Student: The target is a CBS-domain-containing protein from Methanopyrus kandleri: MPERLYVRDYMVVGVAQVRMTDTVRDAVREMARAGVHGLAVVGLDGELVGVLEEEHIMDLVVERRGDWADILETPVEKVMNPEPAIV

The starting design is an 82-residue minibinder: MSEEDIELLLYLIFLLLLRRRRLGRSISEVYEEAYRIMRKRFGVDISREEVFRKMDEYRRRMLRYRRRRRRRRRRRRRRRRR

Co-folded model of the target and the binder:
């Protein structure tokens, strides 16, 4: 059996990620660090469970009218688009 | 609002404005819009000069990241050809 990590090899090349239990603060830090506007969201076993884009966060910011401190503490899983994980 | 929280918000606004960038808008017009959003929409007490400085840093950081990605991909292709 090949030893290669398929998803991790792609992640190293160009896809930043966060865990579903991380906060929005963690996600924006990672976006800034990697210079990206979207992140793969992984579950406890490393599986892809969704995608988080800056758009999802900004929609929440607009909806909650500047409650940025509370938004920063929101778990990623509550903000992410779970569609890649839902088929 | 802490200084880090302000920076994270500004970075998110930077990403939003780059994604929605329209034809013909200069980089300084984008920075001016970011300043207006920070001041008027979010009530953040931040100077225009500070916003411009941070936005330019974010832009340079993004360009450095993209250059490193291109160089790594080119090295991998060259290794495979050998």
């Amino acid at each position: 059996m090949p030893e290669r990590l398929y998803v991790r090899d792609y992640m190293v090349v160009g896809v930043a990620q966060v865990r579903m239990t991380d906060t929005v603060r963690d996600a924006v830090r990672e976006m800034a660090r990697a210079g990206v506007h979207g992140l793969a969201v992984v579950g406890l076993d490393g599986e892809l469970v969704g995608v988080l884009e800056e758009e999802h966060i900004m929609d929440l910011v607009v909806e909650r009218r500047g409650d940025w401190a509370d938004i920063l503490e929101t778990p990623v899983e509550k903000v992410m688009n779970p569609e890649p994980a839902i088929v | 609002m802490s200084e880090e929280d302000i920076e994270l918000l500004l970075y998110l606004i930077f990403l939003l404005l780059l994604r929605r960038r329209r034809l013909g808008r200069s980089i300084s017009e984008v920075y001016e819009e970011a300043y207006r959003i920070m001041r008027k929409r979010f009530g953040v007490d931040i100077s225009r000069e500070e916003v411009f400085r941070k936005m330019d840093e974010y832009r340079r950081r993004m360009l450095r990241y993209r250059r490193r990605r291109r160089r790594r991909r080119r090295r991998r292709r060259r290794r495979r050809r050998r």

Where do they meet?

Tutor: Mainly along the binder's first helix. It lies on a hydrophobic target patch that includes Val28, Ile57, Met58 and Trp68, with Arg25 and Arg29 on one side and Glu54 and Glu55 on the other. The binder's third helix sits beside the target loop around Gly35. All structures and binding effects here come from computation, not experiment.

Student: What happens when the binder gets p.Leu16Arg/p.Arg25Thr?

Tutor: The pair is predicted to improve binding, and it becomes the working design. Leu16 only packs against target Met58. Arginine keeps that contact and adds salt bridges to target Glu54 and Asp59, plausibly because its long stem and positive tip suit this acidic edge. Binder position 25 makes no steady contact either way, though its contribution isn't separated.

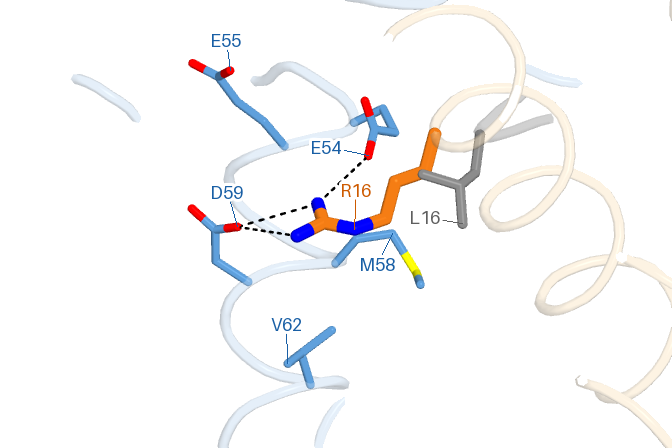
The p.Leu16Arg change near target Glu54, Met58 and Asp59, with the old side chain gray, the new one orange and target residues blue. Dashes in these pictures mark polar contacts in a single prediction; the text follows the consensus of the predictions, so the two can differ.

Student: And p.Leu12Asn/p.Met62Val?

Tutor: This variant is predicted to impair binding, so it is dropped. Leu12 nestles among target Val28, Glu54, Ile57, Met58 and Trp68, while asparagine reaches only Met58. A small polar group probably fills this greasy hollow poorly. Position 62 touches target Gly35 with either residue.

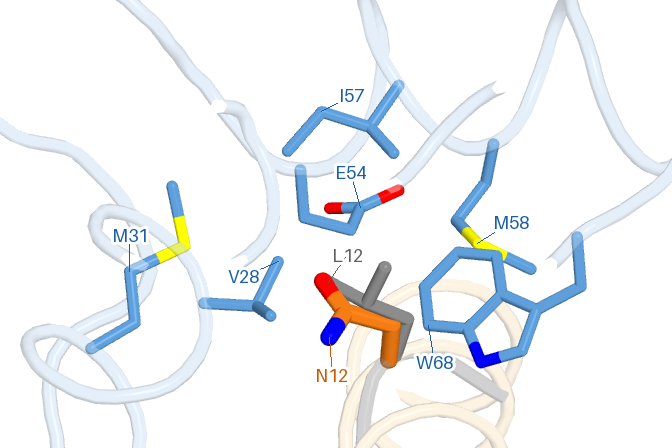
The p.Leu12Asn change among target Val28, Ile57, Met58 and Trp68.

Student: How does p.Arg16Tyr/p.Arg61Gln fare?

Tutor: Predicted binding is impaired, and both arginines stay. Tyr16 still rests on target Met58 but cannot form the salt bridges. In the third helix, Gln61 loses arginine's hydrogen bond to the backbone of target Ala32. Either loss could matter.

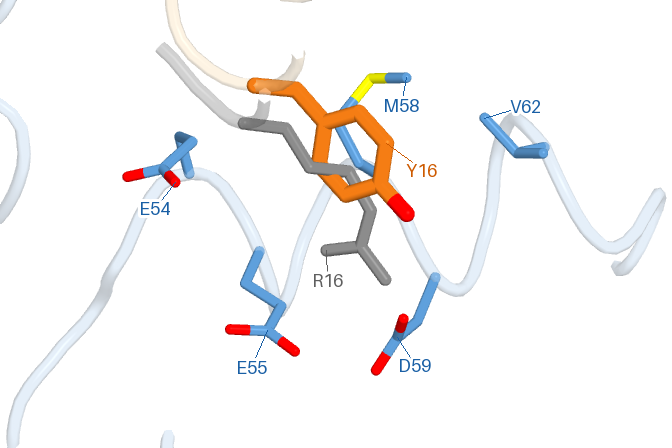
The p.Arg16Tyr change beside target Glu54, Met58 and Asp59.

Student: What about p.Glu4Ala/p.Arg73Lys?

Tutor: Together they are expected to impair binding and are not kept. Alanine removes Glu4's salt bridge to target Arg29, the likelier cause, since neither residue at position 73 steadily touches the target.

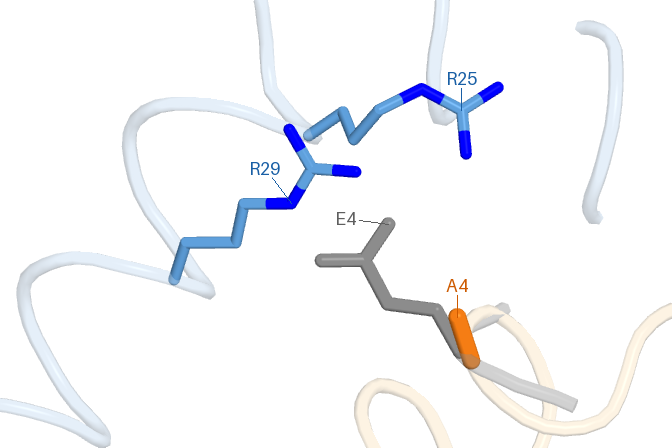
The p.Glu4Ala change near target Arg25 and Arg29.

Student: What does p.Leu15Asn/p.Arg73Asp do?

Tutor: It is predicted to impair binding, leaving the working design as it is. Like leucine, Asn15 contacts target His37 and Glu54, and it adds a hydrogen bond to Glu54. But binder Arg16 loses its salt bridge to that glutamate, and Leu12 loses target Ile57. The new bond may cost more than it brings. Position 73 remains out of contact.

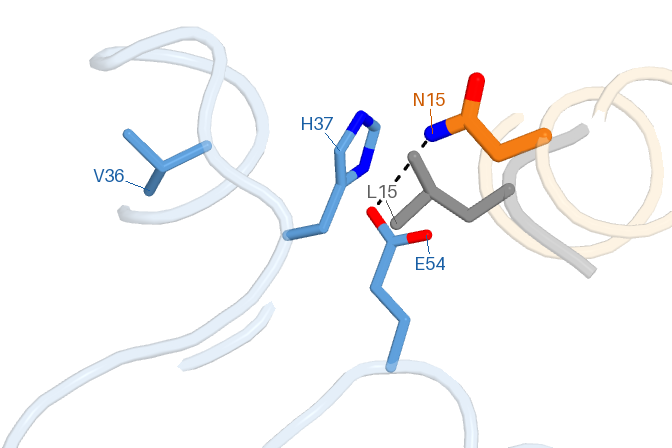
The p.Leu15Asn change beside target His37 and Glu54.

Student: And with p.Ile13Val/p.Tyr65Ser?

Tutor: The prediction is improved binding, so this becomes the working design. Position 13 grazes target Met58 before and after. Tyr65 packs against target Val36, whereas serine only brushes Ala34, Gly35 and Val36. Elsewhere, binder Arg41 gains a hydrogen bond to the backbone of target Val62. Smaller side chains may let the binder settle differently, but the contacts offer no clear explanation.

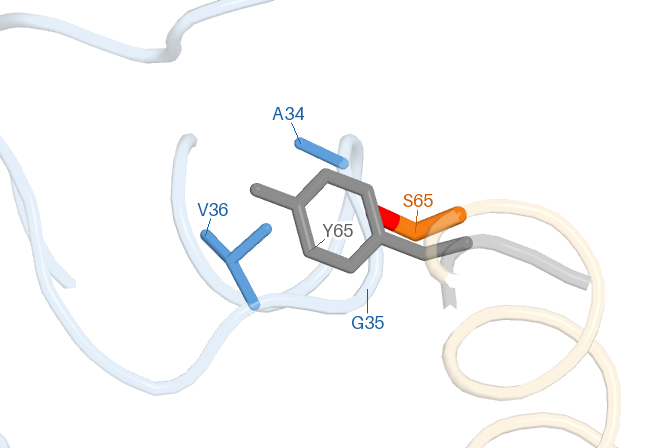
The p.Tyr65Ser change beside target Ala34, Gly35 and Val36.

Student: How about p.Leu8Met/p.Leu9Tyr?

Tutor: That is predicted to impair binding greatly, and both leucines stay. Met8 keeps target Arg25, Val28 and Arg29 and adds Leu72. Tyr9 extends from target Trp68 to Val61 and Leu72, and hydrogen-bonds to Trp68's backbone. However, binder Asp5 and Leu12 lose their contacts with Trp68, and Tyr11 loses its hydrogen bond to target Val36. The extra bulk may shift the helix.

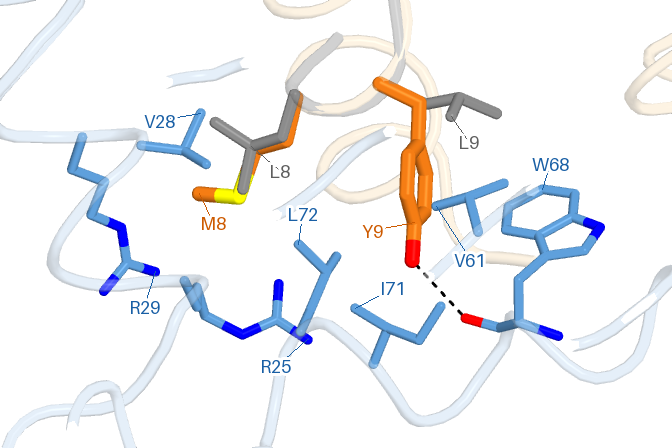
The p.Leu8Met/p.Leu9Tyr changes near target Val28, Val61, Trp68 and Leu72.

Student: What comes of p.Leu8Asp/p.Arg68Phe?

Tutor: Binding is predicted to be severely impaired, so the variant is discarded. No reliable bound arrangement emerges, leaving no new contacts to read. Leu8 lies against target Val28, Arg25 and Arg29, and burying a carboxylate there is probably costly despite the arginines. Binder Arg68 only skims target Ala34, although phenylalanine could also contribute.

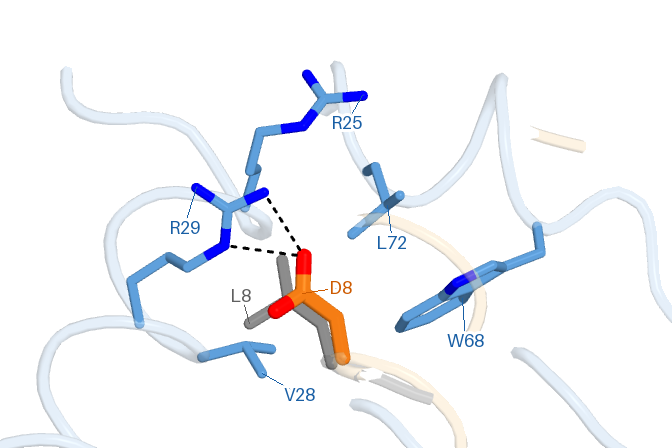
The p.Leu8Asp change near target Arg25, Val28 and Arg29.

Student: And p.Arg16Gly/p.Arg72Glu?

Tutor: Impaired binding is predicted, and neither change is carried forward. Gly16 gives up the salt bridges and the packing on target Met58, and glycine tends to destabilize helices. Glu72 loses arginine's packing and backbone hydrogen bond with target Val13. The two effects can't be separated.

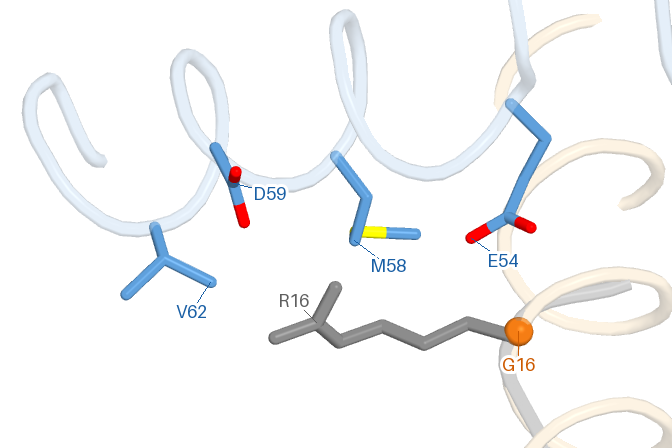
The p.Arg16Gly change near target Glu54, Met58 and Asp59.

Student: What about p.Leu9Asp/p.Arg61Gln?

Tutor: This is predicted to impair binding drastically and is set aside. The binder has no trustworthy placement on the target. Leu9's packing on target Trp68 and Arg61's bond to target Ala32 are both at stake. The earlier variant with Gln61 suffers less, which points toward the charge placed against tryptophan.

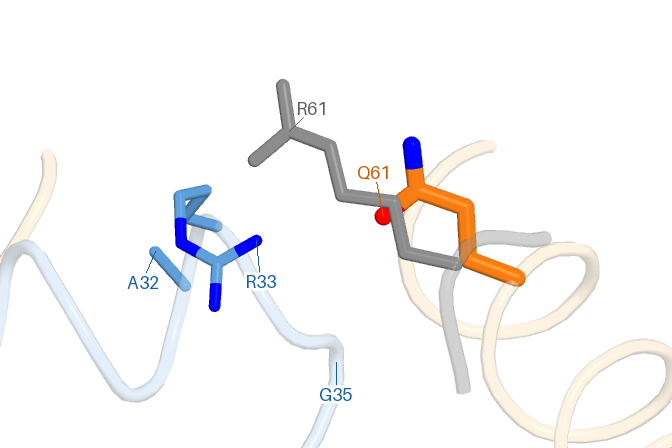
The p.Arg61Gln change near target Ala32, Arg33 and Gly35, with the variant overlaid on the earlier design's pose.

Student: How does p.Ser65Ala/p.Arg68Ala compare?

Tutor: Predicted binding is essentially unchanged, and the working design stands. Ala65 still brushes target Ala34 and Gly35, while Ala68 loses a faint contact with Ala34. Neither the serine hydroxyl nor this arginine seems to contribute much.

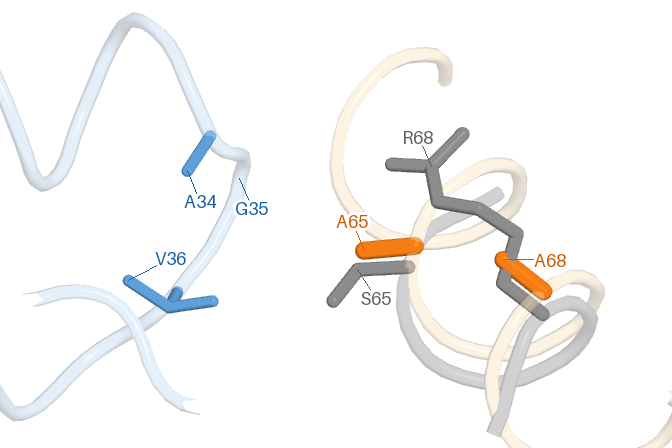
The p.Ser65Ala/p.Arg68Ala changes beside target Ala34, Gly35 and Val36.

Student: And p.Tyr11Phe/p.Arg20Ala?

Tutor: They make little difference to predicted binding and are not adopted. Phe11 loses tyrosine's hydrogen bonds to the backbones of target Met31 and Val36, but still packs against Met31 and Ala32. That suggests the ring matters more than the hydroxyl. Position 20 has no steady contact either way.

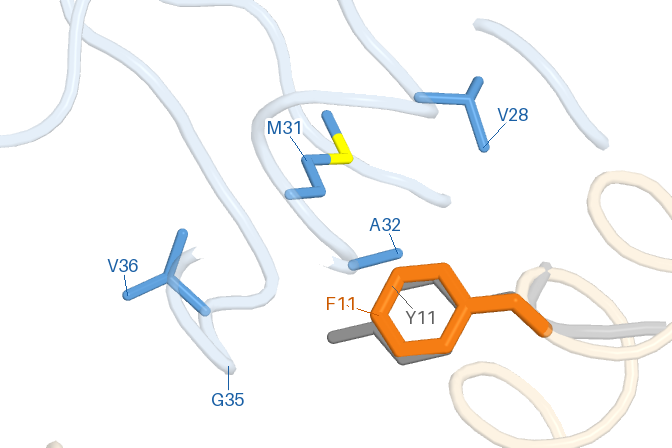
The p.Tyr11Phe change near target Met31, Ala32 and Val36.

Student: What happens with p.Val13Tyr/p.Leu15Asn?

Tutor: The variant is expected to impair binding and is dropped. Tyr13 packs more fully on target Met58. Asn15 hydrogen-bonds to target Glu54 but loses His37, and binder Arg16 again loses its bridge to Glu54. Seeing this in both Asn15 variants suggests that asparagine competes for the glutamate.

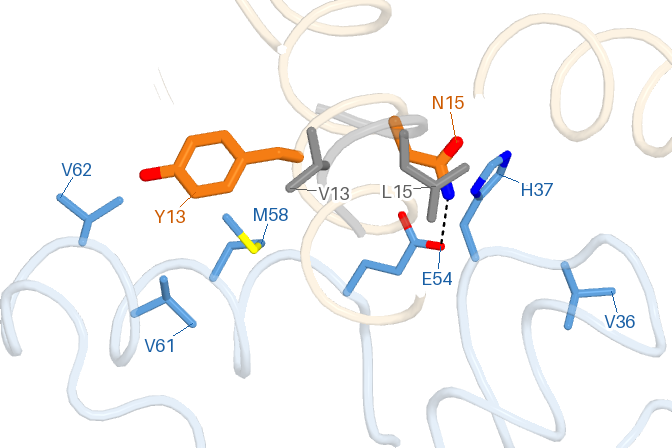
The p.Val13Tyr/p.Leu15Asn changes near target His37, Glu54 and Met58.

Student: How about p.Arg19Asp/p.Arg68Met?

Tutor: The pair is predicted to impair binding, so the arginines remain. Arg19 forms salt bridges with target Glu54 and Glu55, whereas aspartate puts a negative charge close to Glu54. Repulsion is the likely cause, since Met68 loses only the faint contact that the alanine variant does without.

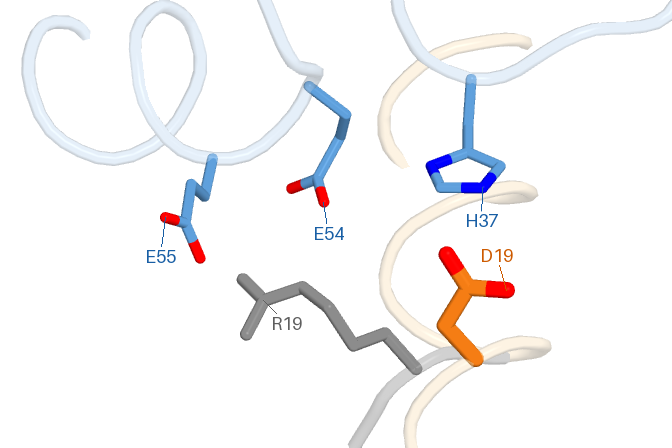
The p.Arg19Asp change near target Glu54 and Glu55.

Student: What does p.Asp5Glu/p.Lys54Leu do?

Tutor: It is predicted to improve binding and becomes the working design. Glu5 keeps aspartate's salt bridge to target Arg25, backbone hydrogen bond to Trp68 and packing on Leu72. Binder Glu4 now also bridges to Arg25, while binder Arg41 loses its bond to target Val62. The longer acid may arrange the charges better. Binder position 54 has no steady target contact, but an indirect effect is possible.

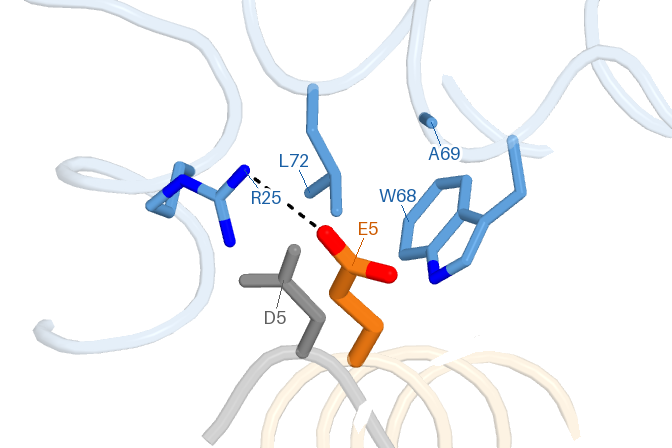
The p.Asp5Glu change near target Arg25, Trp68 and Leu72.

Student: And p.Glu5Arg/p.Ser65Leu?

Tutor: Predicted binding is heavily impaired, and the working design stays. Arg5 keeps the contacts with target Trp68 and Leu72 and adds Ala69, but the salt bridge to Arg25 becomes a meeting of positive charges. That repulsion is the likelier cause. Leu65 only grazes target Ala34 and Gly35, though its bulk may play a part.

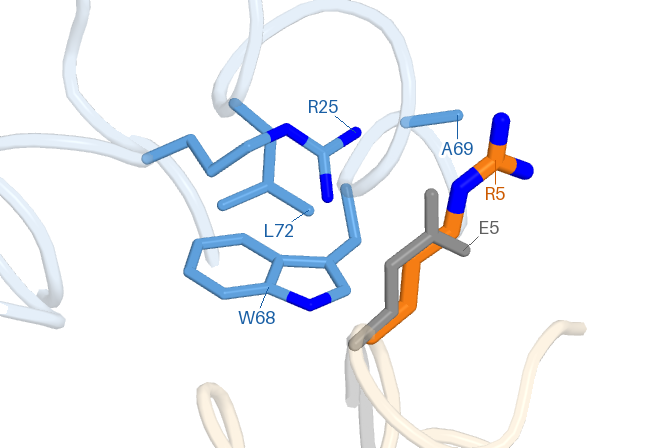
The p.Glu5Arg change near target Arg25, Trp68, Ala69 and Leu72.

Student: What about p.Lys40Asn/p.Met62Val?

Tutor: Binding is predicted to stay about the same, so neither is kept. Position 40 makes no steady contact, and Val62 touches target Gly35 as methionine does. This tolerance suggests that p.Leu12Asn drives the loss when paired with p.Met62Val.

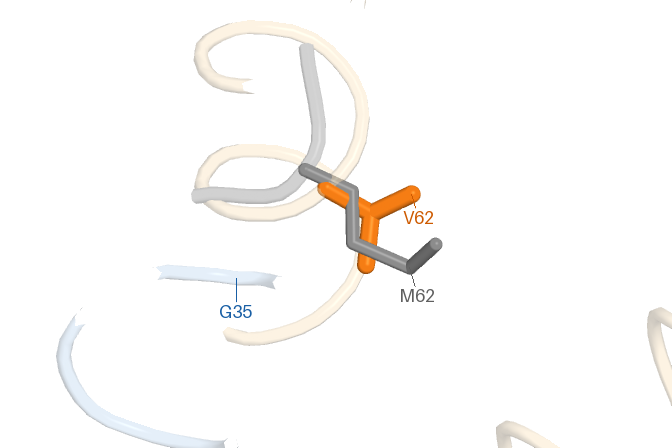
The p.Met62Val change beside target Gly35.

Student: Which design comes out best?

Tutor: The one carrying p.Asp5Glu/p.Ile13Val/p.Leu16Arg/p.Arg25Thr/p.Lys54Leu/p.Tyr65Ser. It is predicted to bind far better than the start, with a confidently modelled interface. Its sequence is: MSEEEIELLLYLVFLRLLRRRRLGTSISEVYEEAYRIMRKRFGVDISREEVFRLMDEYRRRMLRSRRRRRRRRRRRRRRRRR

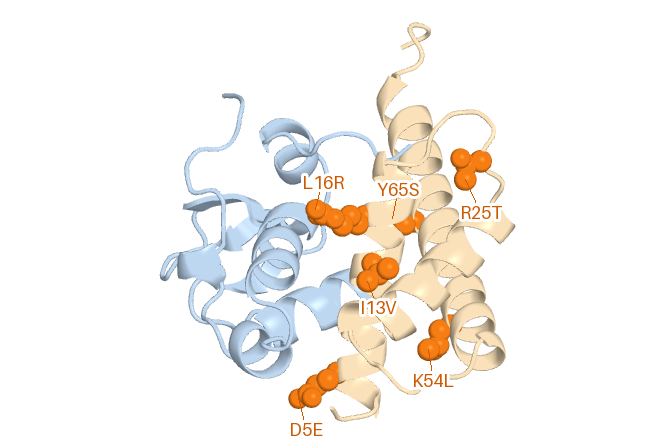
The final complex, with the target pale blue, the binder pale orange and side chains that differ from the start as orange spheres.

Student: So what does this target want from a binder?

Tutor: The predictions favor a helix with a hydrophobic middle and oppositely charged ends, although paired changes make each position's role an inference. Binder leucines at 8, 9 and 12 cover the patch around target Val28, Met58 and Trp68. Leu15 sits by target His37 and Glu54, and an aromatic ring at 11 lies on target Met31 and Ala32.

At one end, glutamates at binder positions 4 and 5 meet target Arg25 and Arg29. At the other, arginines at 16 and 19 meet target Glu54, with Arg16 also reaching Asp59. In the third helix, a small residue suffices at 65, and the backbone hydrogen bonds of binder Arg61 and Arg72 may be worth preserving.

The predictions disfavor replacing those leucines with polar or charged residues, enlarging 8 and 9 together, removing the charge at 4 or 16, and reversing it at 5 or 19. A new contact is a poor guide when neighboring residues lose theirs.